User: A tryptophan sits among lysines on a strand of my target, nicotinic acid mononucleotide adenyltransferase from Bacteroidota.

The target sequence: MKHLICLFLLTTLALNAQENEPRREFVQEGESVKFTEYHVNGNISQTGYFLDGKNHGDWVSYDLHGNKISEGSFEAGKKVNRWLFWNGDSLIEVDYKDNKILRAKKWIKPELLASSSD

The starting 68-residue minibinder: SEEERIEVLEALAATAASPEEMQEIRQKAAEKGSEEDKVRYLFKAYSEAAGLEDIDWDDVEFSVEIMQ

Predicted structure:
Amino acid sequence: MKHLICLFLLTTLALNAQENEPRREFVQEGESVKFTEYHVNGNISQTGYFLDGKNHGDWVSYDLHGNKISEGSFEAGKKVNRWLFWNGDSLIEVDYKDNKILRAKKWIKPELLASSSD
Amino acid sequence: SEEERIEVLEALAATAASPEEMQEIRQKAAEKGSEEDKVRYLFKAYSEAAGLEDIDWDDVEFSVEIMQ
Repeated sequence: MKHLICLFLLTTLALNAQENEPRREFVQEGESVKFTEYHVNGNISQTGYFLDGKNHGDWVSYDLHGNKISEGSFEAGKKVNRWLFWNGDSLIEVDYKDNKILRAKKWIKPELLASSSD
Repeated sequence: SEEERIEVLEALAATAASPEEMQEIRQKAAEKGSEEDKVRYLFKAYSEAAGLEDIDWDDVEFSVEIMQ
């Protein structure tokens, strides 16, 4: 168990994930770790990067049907720049600086579209 | 307006908080004795759920826009 022999035994066992557990993948990419998590149906639930154990870079999340529900970026574990959130027929746009909100805007679709050529 | 501020804060809190937490906030707000107390509670609770404590709201722009 402390030696290479345990590694060989584990290679024959490890491919079956626990039933009903969300699958998570961590892939080293240089100094960053790419993280991907999946819904139980196999669609991606979220993906992004860690640097030095903190959220970093671009992050995106999705519902069970593959529709994007959030996206934005982190620096050193803090939200930065423009974040977008989708909530039903609404889009929420938030501008951040180091987790601090500078402005927030909720965009809604018209209840009825009269006529639109575009 | 205060209605737009609460609307935006609720939507933002929902992105960070669990459905159970959001339901608890709504239940506690419904227990308030006046509309003023309800609005004050919602403002505080949604801001906390969204992770926006210690914000000077006079310096933050809030708006609700219609998509074209």

How do they meet?

Model: Every structure and binding verdict here is computed, not measured. The binder's strand, E61 to E65, pairs with the target strand carrying that tryptophan, W107. The binder's first helix covers target F85, I92 and V94, and its loop touches target I101.

User: Give a verdict on the binder mutant V60I+E65D+I66E: tighter, looser or the same?

Model: Predicted looser, with no reliable placement on the target. Binder V60 and I66 normally touch target I101 and P110, while E65 lies along target K105 and W107. A charge beside proline may be a poor substitute for isoleucine, but the changes cannot be separated.

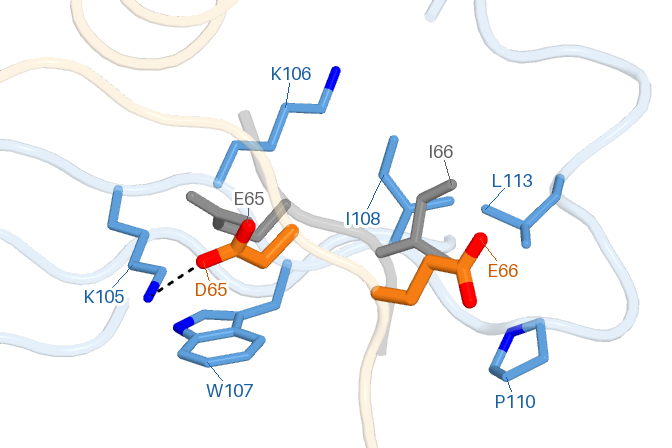
E65D+I66E near target W107 and P110, with old side chains gray, new ones orange and target residues blue. Dashes in these pictures mark polar contacts in a single prediction; the text counts only contacts that most of the models share.

User: Does A11E+T15M+M67Y compromise recognition?

Model: Yes, predicted recognition suffers, and the binding mode becomes uncertain. In the starting design, A11 meets target I92, T15 meets target F85, and M67 nestles among target L91, W107, I108 and K109. Glutamate against the nonpolar I92 is one possible cost.

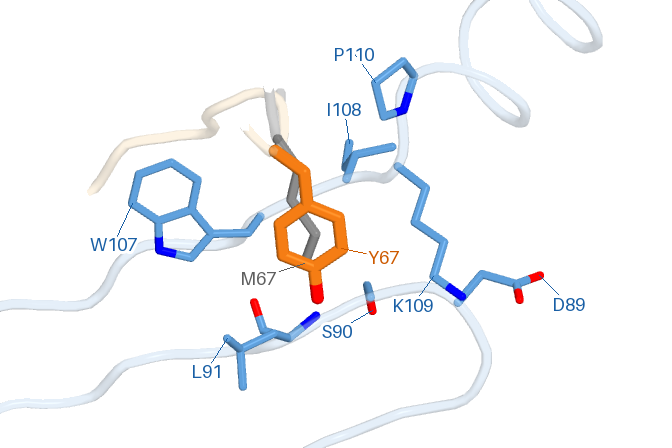
M67Y near target L91, W107 and K109.

User: Would F62N+S63H+E65D bind better or worse than the starting design?

Model: Far worse, by prediction, and without a trustworthy arrangement. All three changes lie in the pairing strand, where F62 covers target A104, and S63 and E65 make backbone hydrogen bonds. Asparagine and aspartate are poor strand formers, which may undermine the pairing.

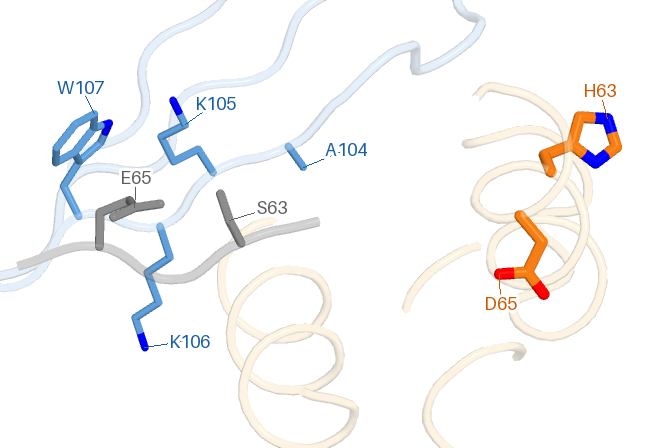
E65D+S63H near target K105 and W107, with the mutant laid onto the earlier design's pose.

User: Rate T15I+L52E+I55T: helps, hurts or neutral?

Model: It helps predicted binding and becomes the current lead. Binder I15 reaches target N87 and I92 as well as F85, as suits a more hydrophobic side chain. E52 trades leucine's contact with target I101 for a salt bridge to target K79 and a hydrogen bond to target Y96. T55 only grazes I101, but binder Y46 now touches it and hydrogen-bonds to Y96. The credit is shared.

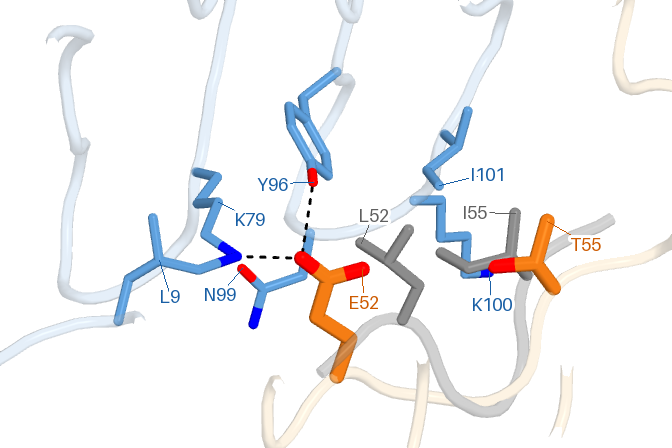
L52E+I55T near target K79, Y96 and I101, with the old binder laid onto the new pose.

User: Should A50Y+E53Y+V60L count as a gain of binding?

Model: No, it is predicted to lose heavily, and its position is unresolved. In the current lead, A50 has no steady target contact, E53 skims target K100 and V60 rests on target I101. Added bulk might disturb the binder's loop, though the contacts cannot show that.

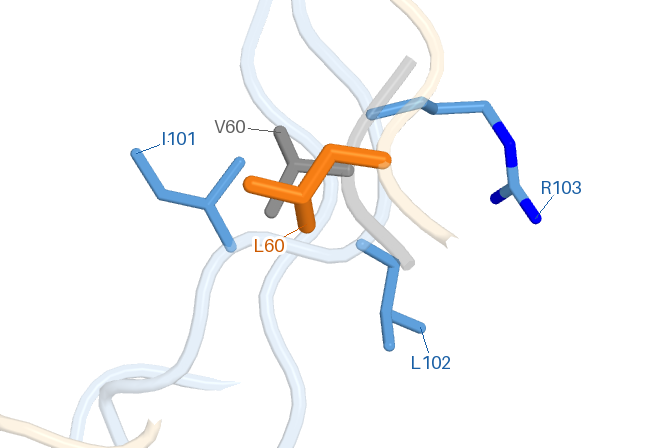
V60L near target I101, L102 and R103.

User: Is E61V+F62I+S63W neutral for binding?

Model: No, it is predicted to be detrimental. Binder V61 loses glutamate's salt bridge to target R103 and the backbone bond to target L102, while I62 hardly reaches target A104. W63 keeps its backbone bonds and adds contact with target R103 and K105, apparently too little to compensate.

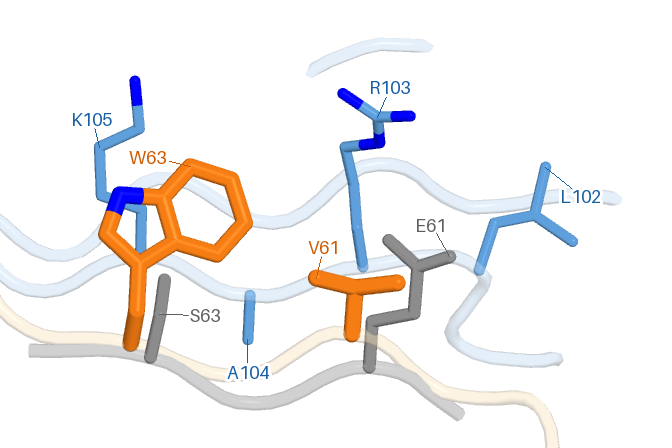
S63W+E61V near target R103, A104 and K105.

User: What is the verdict on A50Y+E65F+M67H?

Model: Much looser in the prediction, with no dependable docking. Binder E65 and M67 both touch target W107 and bond to the backbone of target I108. Rigid rings may fit there less well than flexible side chains, but A50Y could also contribute.

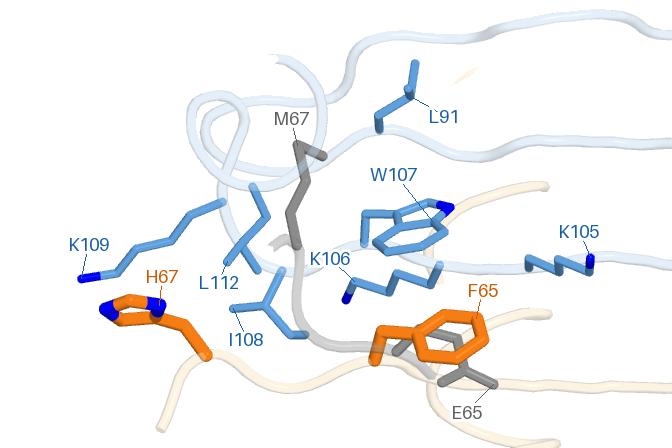
E65F+M67H near target K105, W107 and I108.

User: Does A11L+E65F+M67W compromise recognition?

Model: Yes, severely, according to the prediction, which finds no convincing placement. Rings again replace the binder residues flanking target W107, and leucine may crowd the spot where A11 meets target I92.

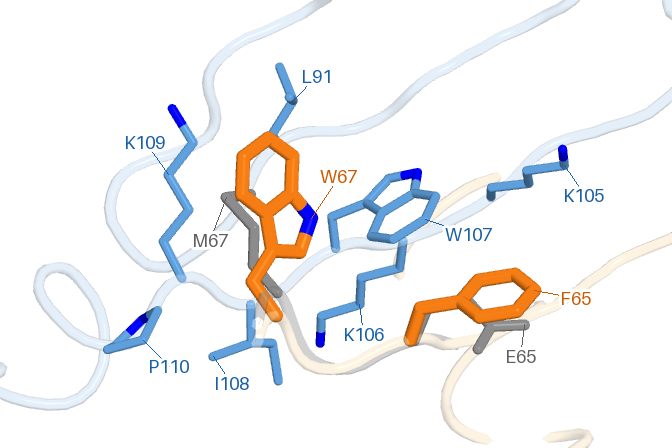
M67W+E65F near target L91, K105 and W107.

User: Would E7S+R40E+D59N bind better or worse than the current lead?

Model: Far better in predicted binding, so it takes over as the current lead. Binder S7 replaces a salt bridge to target K106 with a hydrogen bond. Position 40 stays off the target, and position 59 still just brushes target L102. In the binder's loop, D54 gains contact with target K100, and T55 settles against target I101, hydrogen-bonding to its backbone. That closer fit may help, but no single change can claim it.

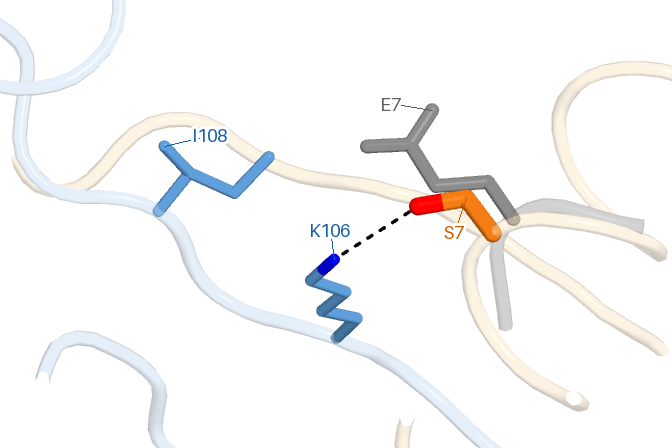
E7S near target K106 and I108.

User: How does A49Q+E65D+I66V rate?

Model: It hurts predicted binding. Binder D65 gains a salt bridge to target K105, but the shorter V66 loses target L113 while keeping P110. Q49 makes no steady contact, and binder E52 loses its bonds to target K79 and Y96. These losses seem to outweigh the new charge pair.

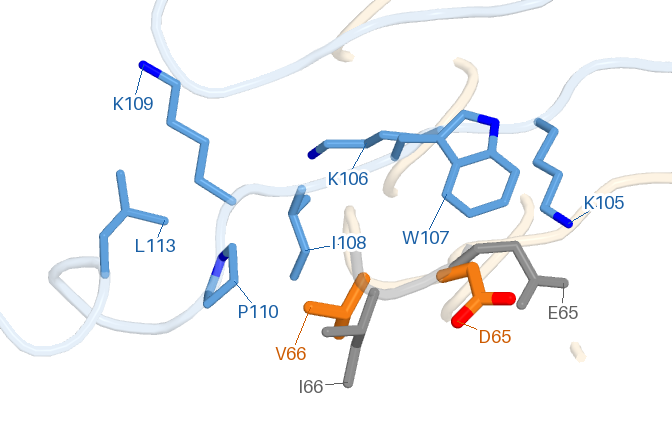
E65D+I66V near target K105, P110 and L113.

User: Is A11L+V60W+E61V a gain-of-binding mutant?

Model: No, a large loss is predicted, and the binding mode is unclear. In the current lead, A11 sits against target I92 and K106, V60 against target I101 and R103, and E61 along R103. Both mutants containing A11L fare badly, hinting at limited room, though each carries other changes.

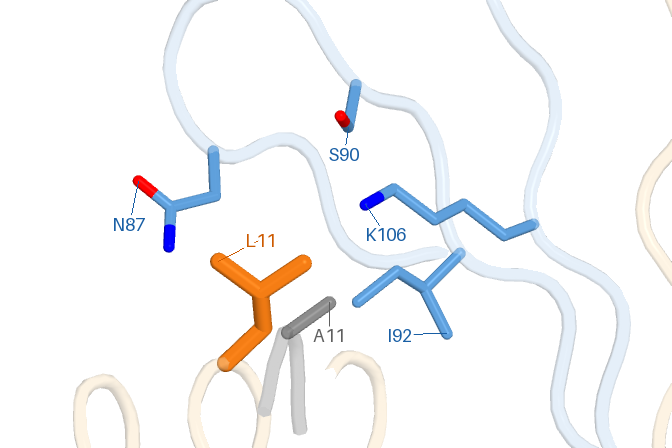
A11L near target I92 and K106.

User: Is S63L+E65P+I66A neutral?

Model: No, it is computed to be very detrimental. Binder P65 loses the backbone bonds to target K106 and I108. Proline has no amide hydrogen to donate and distorts strands, making it a likely culprit. A66 also gives up target P110, while L63 keeps its pairing and adds contact with target K105.

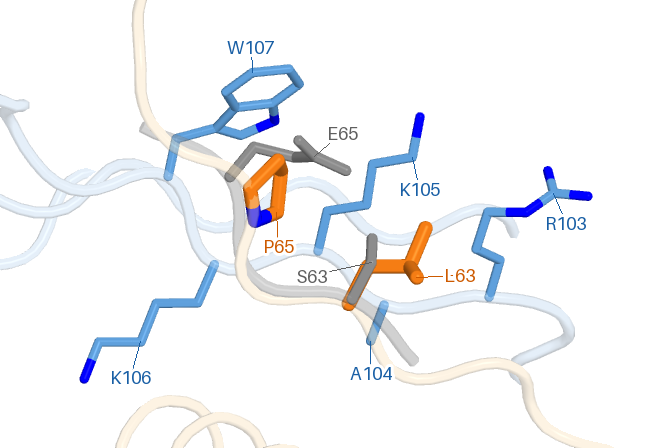
E65P+S63L near target K105, K106 and W107.

User: Tighter, looser or the same for S7E+V64Q+M67N?

Model: Predicted much looser. The restored binder E7 scarcely reaches target K106, losing serine's hydrogen bond. Q64 touches target K106 and I108, putting a polar group where valine met isoleucine. N67 keeps its backbone bond and target W107, but loses methionine's close fit against target I108 and K109.

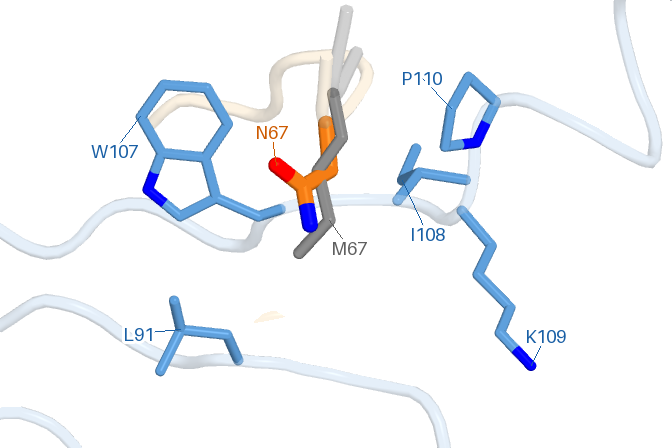
M67N near target W107, I108 and K109.

User: Is recognition compromised by I15Y+A50M+D54E?

Model: Yes, predicted recognition falls sharply. Binder Y15 leaves target N87 and I92 and hydrogen-bonds to target S61 and S70, while M50 reaches target F85. E54 loses target K100, although binder E53 forms a salt bridge to it. Binder T55 and W57 both lose target I101, so the new contacts may come at the expense of the loop's grip.

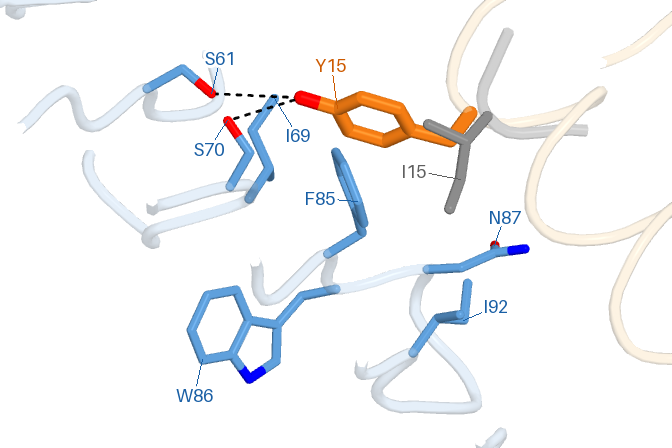
I15Y near target S61, S70, F85 and I92.

User: Would E65I+I66V+M67W bind better or worse than the current lead?

Model: Much worse, by prediction. The backbone bonds at 65 and 67 survive, and binder W67 adds target L91, but V66 loses target L113. Farther away, binder V8, I15 and Y46 lose their links to target A104, I92 and Y96, respectively. A bulkier strand end may shift the whole binder.

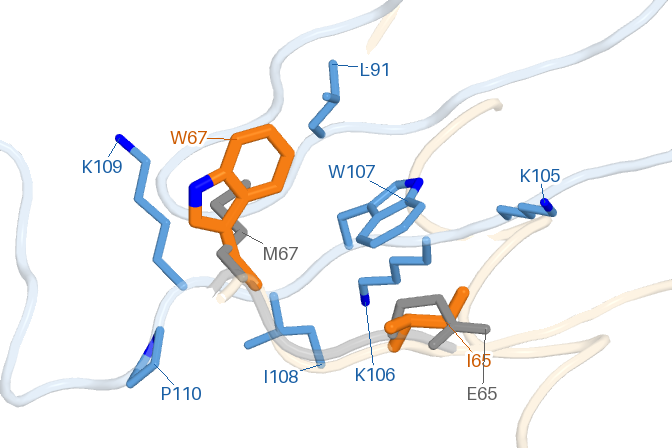
M67W+E65I near target L91, K105 and W107.

User: Rate F43Q: helps, hurts or neutral?

Model: It helps predicted binding and becomes the current lead. Neither side chain at this position in the binder's third helix steadily touches the target. Binder I15 even loses target N87, and E52 loses target Y96, so the contacts do not explain the gain.

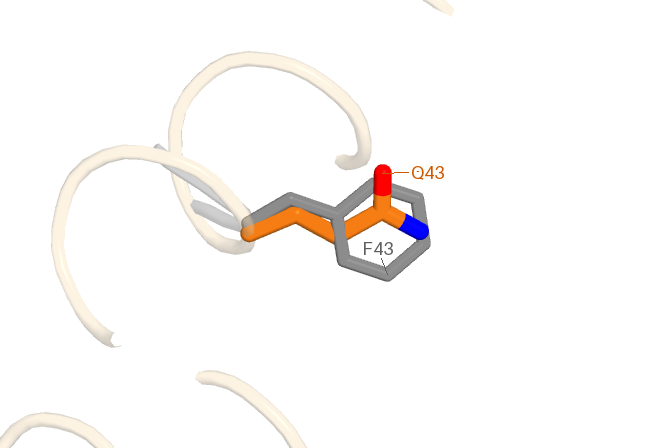
F43Q, with no target residue close enough to be drawn.

User: Which design comes out best overall?

Model: The F43Q mutant, which also carries T15I+L52E+I55T and E7S+R40E+D59N. Its interface is confidently modelled, and its predicted binding is far better than the starting design's.

Its sequence: SEEERISVLEALAAIAASPEEMQEIRQKAAEKGSEEDKVEYLQKAYSEAAGEEDTDWDNVEFSVEIMQ

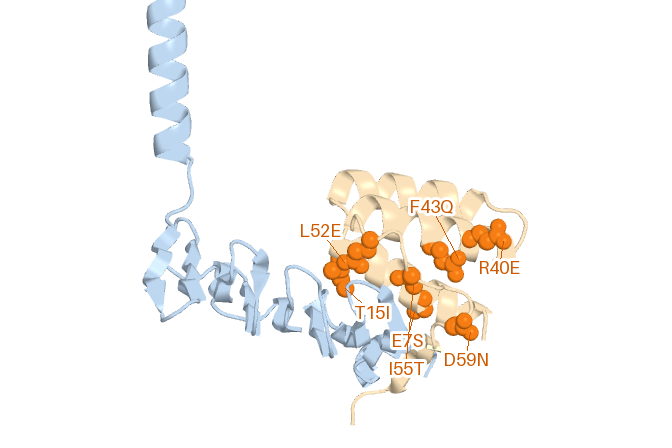
The final complex, with the target pale blue, the binder pale orange and side chains that differ from the start as orange spheres.

User: What does this target want from a binder?

Model: The predictions favor unbroken backbone pairing from binder E61, S63, E65 and M67 to target L102, A104, K106 and I108. Along that stretch, they favor glutamates beside target R103 and K105, valine at 64 against target I108, isoleucine at 66 reaching target P110 and L113, and flexible methionine at 67 beside target W107.

In the first helix, they favor serine at 7 for target K106, small alanine at 11 for target I92, and isoleucine at 15 spanning target F85 and I92. Target I101 is surrounded by binder L12, Y46, T55, W57 and V60, with polar support from Y46 to target Y96, E52 to target K79 and D54 beside target K100. Away from the interface, glutamine is preferred to phenylalanine at 43.

They disfavor proline in the strand, shorter side chains at 66, rings at 65 or 67, and extra bulk at 11, 50 or 60. Only F43Q appears alone, so the other preferences are inferences from combined changes.